The target was a DUF721 domain-containing protein from Barnesiella, or possibly one domain of it.

Target sequence: MQRKETQSIGDILDEILQTQKLDIGLDGARARQAWQETMGEVVAQYTEQLSYEKGTLIVTLTSAILRNELFMCRSQIIQKLNDKIGRQTIQNIIFK

The site in question was a mostly helical surface mixing hydrophobic and charged side chains, and the binder was a 124-residue nanobody.

Starting sequence: QVQLQESGGGLVQAGDSLRLSCAASGRTISRYDVGWFRQAPGKEREFVAGIYRGIDITHYADFVKGRFTISRDNVKNTVYLQMNSLKPEDTAVYYCAADELGFNIADPSNYDYWGQGTQVTVSS

Predicted complex (target, then binder):
């Protein structure tokens, strides 16, 4: 389990910050895992970068043709990803 | 909807080649991602090769090792699987399938439309 490991600071403040970091990290990790499981090995092979920020999944693809195909299915992809995650984690996808 | 019919199967010797065809009717095959799957007796259906719609990005199962080539002819509304250097382990019923969503081409659960299958038997 790769985690960005951060040192704790202060008891109560550390707890709040760690809870926030864990929630953010969990959503990002869930989105990345859902991408791989939902989109399969081929799309994952063409995925250069994944990042997640407050409901938006940003996907950098190495194939412009594949990017255009996936953009046409964006709403269905969002639905399948959230179904895999089990909650409405992804509100939008940006394809680069 | 689209109807798929496989053909080209048969009995061959190890080392031989076969070309399977998946003819589509009802709709144009270019609207679908197409996958070839196979099922040997007593085994689960497994992915062989796939081709994405609108583009010719292809994907092959690891066991193919360059021996098989998938292609699409939109004029003939047909997808082909060229199988070279056949081995007895390739013996199976081969199915073509079509999917409108185009996500995980190797996952048989994504495919809505299936052909009836064609038997390929490779003797040693």
């Amino acid at each position: 389990m790769q985690r960005k490991e951060t040192q704790s600071i202060g008891d109560i403040l550390d707890e709040i910050l760690q809870t926030q970091k864990l929630d953010i990290g969990l959503d990002g990790a869930r989105a990345r895992q859902a991408w791989q499981e939902t989109m399969g090995e081929v799309v994952a092979q063409y995925t250069e970068q994944l990042s997640y920020e407050k409901g938006t999944l940003i996907v950098t693809l190495t194939s412009a043709i594949l990017r255009n195909e996936l953009f046409m299915c964006r709403s269905q992809i969002i639905q399948k990803l959230n179904d895999k995650i089990g909650r409405q984690t992804i509100q939008n996808i940006i394809f680069k | 909807q689209v109807q798929l019919q496989e053909s080209g199967g048969g009995l061959v010797q190890a080392g031989d080649s076969l070309r399977l065809s998946c003819a589509a009717s009802g709709r144009t095959i270019s609207r679908y991602d197409v996958g070839w799957f196979r099922q040997a007796p007593g085994k689960e259906r497994e992915f062989v090769a796939g081709i994405y719609r609108g583009i010719d990005i292809t994907h092959y199962a690891d066991f193919v090792k360059g021996r098989f080539t998938i292609s699409r002819d939109n004029v003939k509304n047909t997808v082909y699987l060229q199988m070279n250097s056949l081995k007895p382990e390739d013996t199976a019923v081969y199915y073509c399938a079509a999917d409108e969503l185009g996500f995980n081409i190797a996952d048989p659960s994504n495919y809505d439309y299936w052909g009836q299958g064609t038997q390929v038997t490779v003797s040693s």

Residues are numbered sequentially along each chain, not by an antibody scheme. All structures and effects on binding described here came from a prediction model, not from laboratory measurement. Each mutant was made from the running best and compared with it. At first that was the starting design, which the model could not place reliably on the target.

## Mutant 1: H59F

H59F replaced a CDR2 histidine that had no assignable target contacts. Against the target, it made for a worse predicted binder and was dropped. The mutant's placement was also uncertain, leaving no structural explanation.

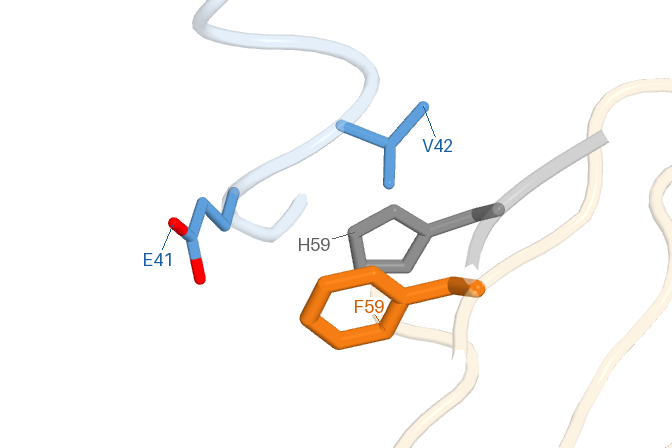
H59F with target Glu41 and Val42, showing the old side chain in gray, the new one in orange and target residues in blue. Each close-up shows one of several predicted models, with close polar atoms joined by dashes; some don't hold up in repeat predictions, and the text doesn't count them.

## Mutant 2: F103R

F103R put a positive charge in place of a CDR3 aromatic ring whose partners were unknown. Following this mutation, the nanobody was predicted to bind more weakly. Losing hydrophobic surface may have mattered, but no dependable pose emerged to show it.

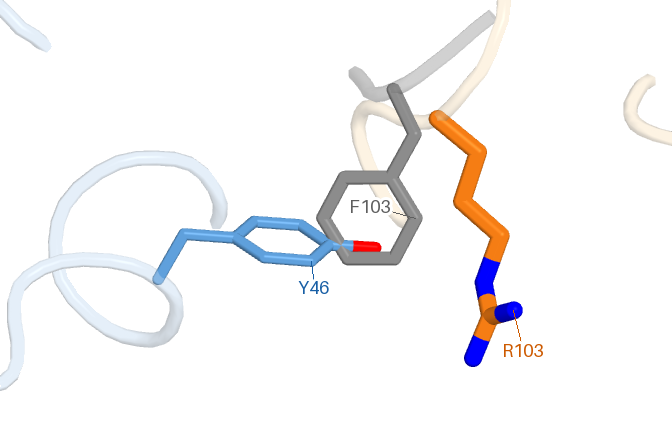
F103R with target Tyr46, the old binder laid onto the new pose.

## Mutant 3: N104S

N104S shortened the next CDR3 side chain, also without known contacts, while keeping it polar. The prediction classed this mutant as affinity-reducing. The complex remained unresolved, and so did the cause.

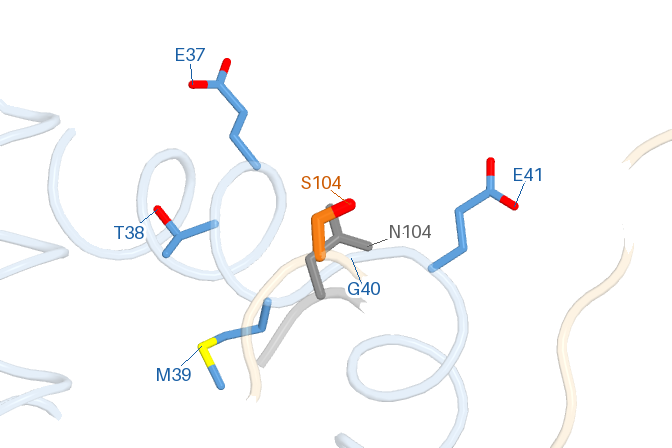
N104S with the target stretch from Glu37 to Glu41.

## Mutant 4: I55G+L101R

I55G+L101R removed a branched side chain from CDR2 and added a charge to CDR3, both at positions with undefined contacts. Swapped into the running best, the pair did not appreciably alter predicted binding and was not kept. The pose stayed uncertain, and the two effects could have been small or could have cancelled.

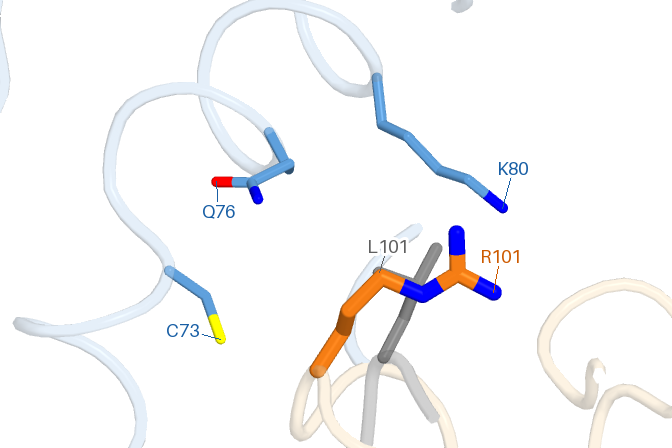
L101R with target Cys73, Gln76 and Lys80.

## Mutant 5: Y52R

Y52R exchanged a CDR2 tyrosine with no established partner for arginine. It made for a worse binder in the model, again with no trustworthy geometry to interpret.

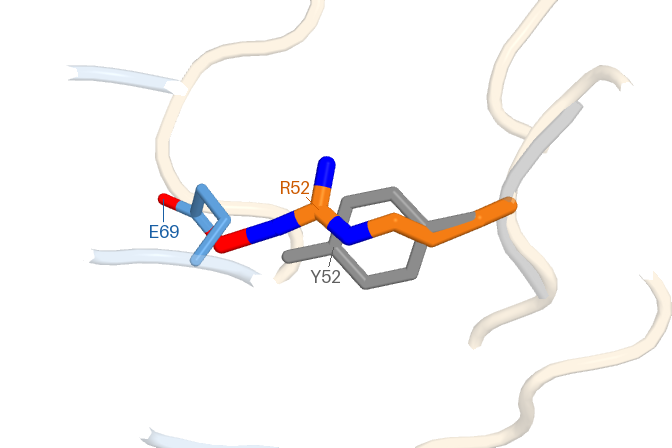
Y52R with target Glu69, the old binder superimposed on the new pose.

## Mutant 6: L101R+F103H

L101R+F103H made two hydrophobic CDR3 positions more polar, neither having defined contacts. Following these mutations, the nanobody was expected to bind more weakly. No reliable pose appeared, and neither mutation was tried alone in this background, so the blame could not be assigned.

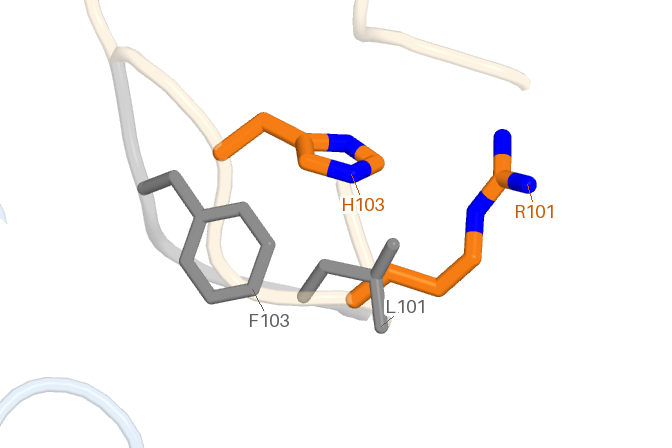
L101R+F103H, with the old binder laid onto the new pose and no target residue close enough to draw.

## Mutant 7: L101D

L101D gave the same unplaced CDR3 leucine a short acidic replacement. This mutant was computed to be roughly affinity-neutral. Its docking was still ambiguous, and the starting design remained the running best.

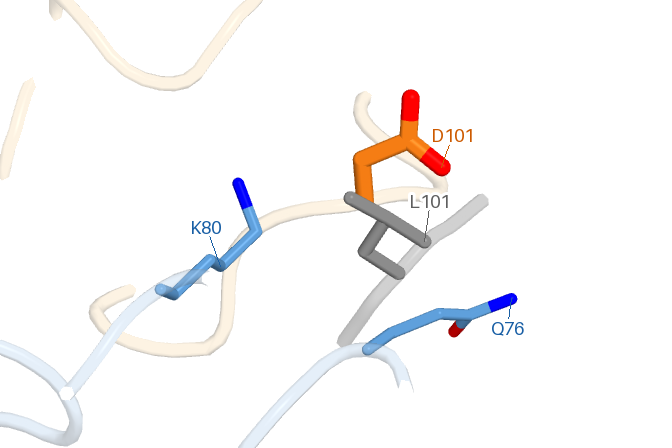
L101D with target Gln76 and Lys80.

## Mutant 8: G54K+E100S

G54K+E100S added a lysine to CDR2 and removed an acid from CDR3, where neither original residue had assignable contacts. Swapped into the running best, the pair boosted predicted binding and was carried forward.

The model now gave a credible pose. Binder Lys54 lay against target Glu69, while binder Ser100 made no consistent target contact. A lysine plausibly suited that acidic neighbor, and removing a glutamate may have eased repulsion or changed the loop's shape. Since the mutations came together, neither could take the credit alone.

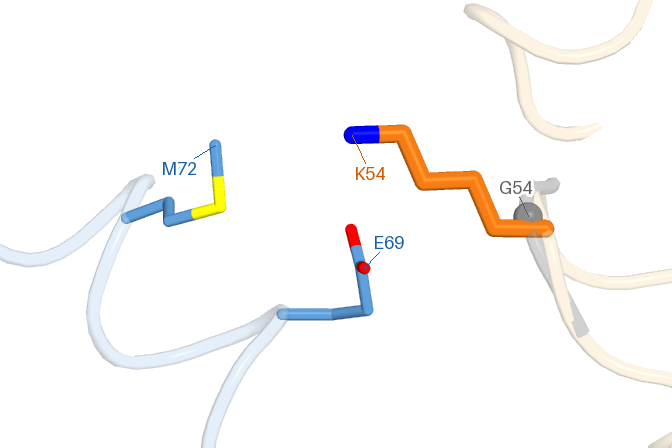
G54K with target Glu69 and Met72.

## Mutant 9: F103Y

F103Y added a hydroxyl to binder Phe103, which now sat among target Met39, Gln76, Ile77 and Lys80. Against the target, this made for a worse predicted binder and was discarded.

The tyrosine kept all of those partners except Gln76. Elsewhere, binder Lys54 stopped packing against target Glu69, and binder Asn104 lost a backbone hydrogen bond to target Thr38. The hydroxyl probably fitted poorly in this largely nonpolar spot and shifted the binder.

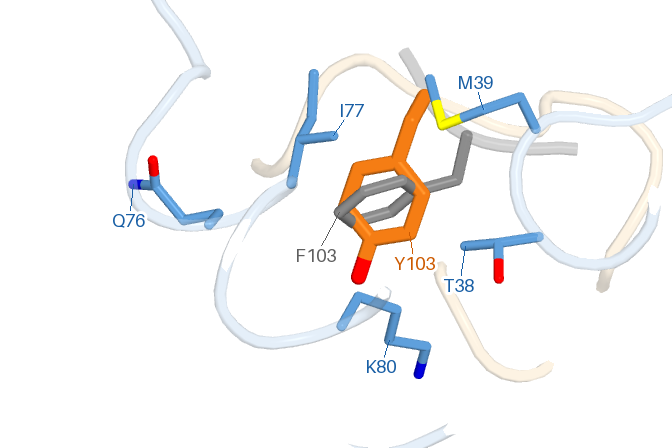
F103Y with target Thr38, Met39, Gln76, Ile77 and Lys80.

## Mutant 10: I57F+L101S

I57F+L101S enlarged binder Ile57, which rested on target Tyr46, and shrank binder Leu101, which only grazed target Cys73. Following these mutations, the nanobody was predicted to bind far more weakly, and both were dropped.

The model could no longer settle on a pose. Crowding at position 57 and lost hydrophobic surface at 101 were both possible causes, but this mutant could not separate them.

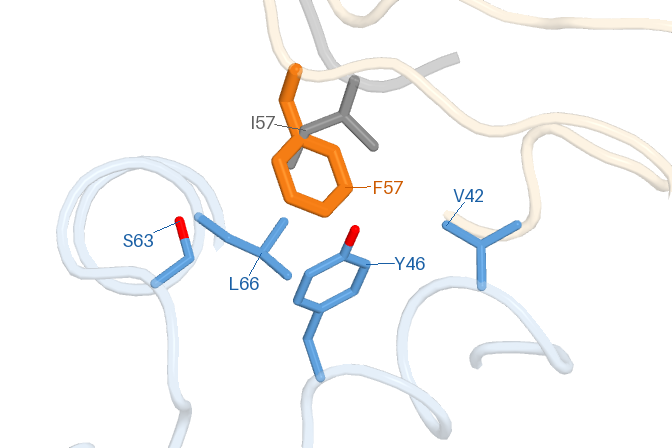
I57F with target Val42, Tyr46, Ser63 and Leu66.

## Mutant 11: G102P

G102P replaced a CDR3 glycine that made only glancing contact with target Met39, Val43 and Leu70. The prediction classed it as strongly affinity-enhancing, and it became the running best.

Pro102 nestled against target Leu70 and Cys73, and neighboring binder Leu101 gained contact with target Gln76. Binder Asn104 gave up a backbone hydrogen bond to target Met39. Proline likely helped in two ways: its ring supplied nonpolar surface that glycine lacked, and its restricted backbone may have held the loop in a suitable shape.

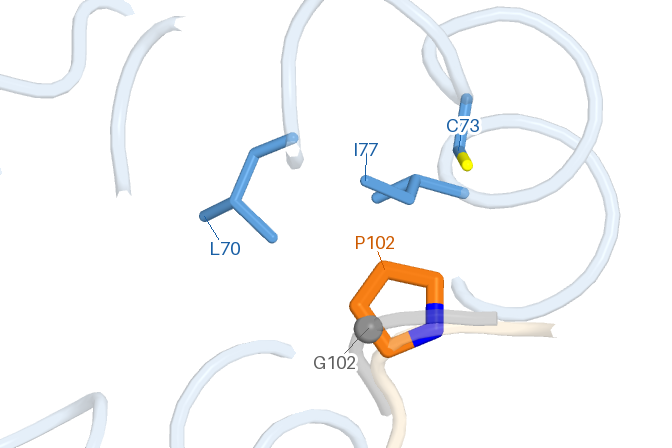
G102P with target Leu70, Cys73 and Ile77.

## Mutant 12: I55T

I55T put a smaller, more polar residue where binder Ile55 leaned on target Ile65. Swapped into the running best, it left modelled binding about the same and was not retained.

Thr55 still touched Ile65. Threonine branches at the same carbon as isoleucine and has a methyl group, which may have been all this contact needed.

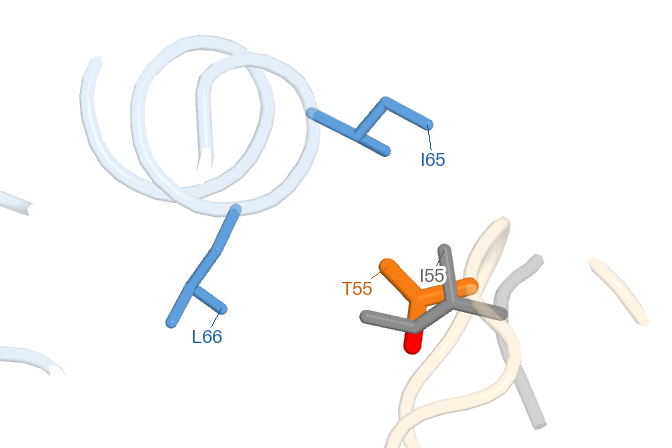
I55T with target Ile65 and Leu66.

## Mutant 13: F103V

F103V trimmed binder Phe103, whose ring by then touched target Thr38, Met39, Gln76, Ile77 and Lys80. It made for a worse predicted binder, so phenylalanine stayed.

Valine reached only Thr38 and Met39. Binder Asn104 regained its backbone hydrogen bond to target Met39, but that did not compensate. Being hydrophobic was apparently not enough without the length to span the site.

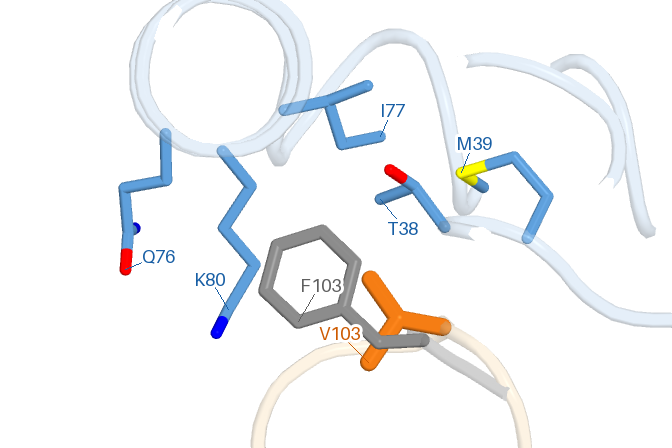
F103V with target Thr38, Met39, Gln76, Ile77 and Lys80.

## Mutant 14: F103H

F103H offered those same target neighbors a smaller, polar ring. Following this mutation, the nanobody was computed to bind more weakly, and the running best stood.

His103 kept target Thr38, Met39 and Lys80 but lost Gln76 and Ile77, and binder Asn110 lost its hydrogen bond to target Lys80. New contacts from binder Leu101, Pro102 and Asn104 did not make up the difference. Together with the arginine, tyrosine and valine results, this suggested that the position needed a large, wholly nonpolar side chain.

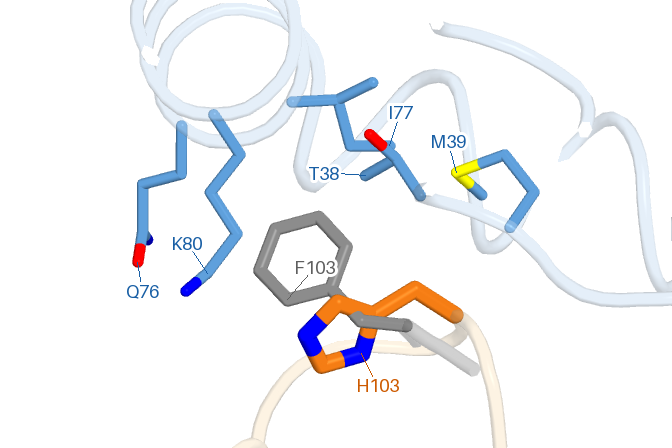
F103H with target Thr38, Met39, Gln76, Ile77 and Lys80.

## Mutant 15: N110D

N110D placed a negative charge where CDR3 Asn110 hydrogen-bonded to target Lys80. The prediction classed this mutant as strongly affinity-reducing, and it was rejected.

Asp110 did form a salt bridge with Lys80. Binder Arg53 also traded packing for a salt bridge with target Glu69, and binder His59 and Phe103 gained contacts. However, binder Leu101 came away from target Gln76, and binder Pro102 from target Leu70. A shifted CDR3 or the cost of stripping water from a charge might have outweighed the gains, though the contacts did not explain so large a drop.

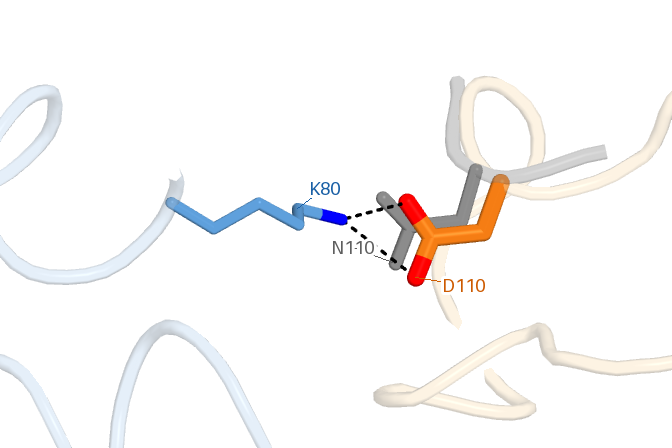
N110D with target Lys80.

## Mutant 16: Y52K

Y52K replaced the CDR2 tyrosine that lay against target Val42. Swapped into the running best, it boosted predicted binding and was kept.

Lys52 still packed against Val42, and binder His59 gained contact with target Glu41. The slimmer side chain may have let CDR2 settle more comfortably, though no new salt bridge appeared. Positive charge alone was a doubtful explanation, since arginine here had fared worse, albeit in the starting background.

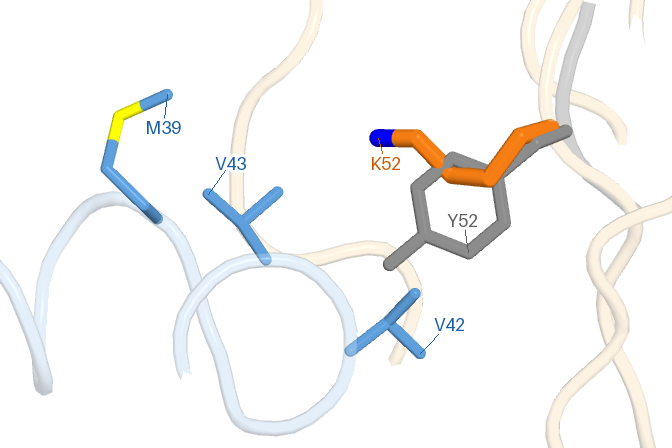
Y52K with target Met39, Val42 and Val43.

## The final design and what the predictions favored

The best design overall carried Y52K+G54K+E100S+G102P. It was predicted to bind far better than the start, with a confidently modelled interface.

Final sequence: QVQLQESGGGLVQAGDSLRLSCAASGRTISRYDVGWFRQAPGKEREFVAGIKRKIDITHYADFVKGRFTISRDNVKNTVYLQMNSLKPEDTAVYYCAADSLPFNIADPSNYDYWGQGTQVTVSS

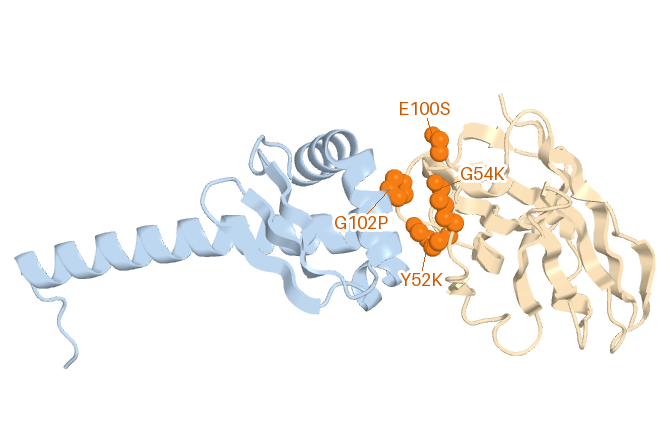
The final complex, with the target in pale blue, the binder in pale orange and side chains that differ from the start as orange spheres.

In CDR3, the predictions favored a nonpolar core: proline at 102 against target Leu70 and Cys73, and phenylalanine at 103 reaching from target Thr38 and Met39 across to Gln76, Ile77 and Lys80. Around it, binder Leu101 touched target Gln76, binder Asn104 made a backbone hydrogen bond to target Thr38, and a neutral amide at 110 hydrogen-bonded to target Lys80.

In CDR2, they favored lysine at 52 against target Val42, along with basic residues facing target Glu69, where Arg53 packed and Lys54, introduced together with Ser100, formed a salt bridge. Binder Ile57 covered target Tyr46, binder His59 met target Glu41 and Val42, and position 55 accepted either isoleucine or threonine against target Ile65.

The predictions argued against shrinking Phe103 or adding polarity to it, against combining phenylalanine at 57 with serine at 101, and against aspartate at 110, even with a target lysine there to pair with it.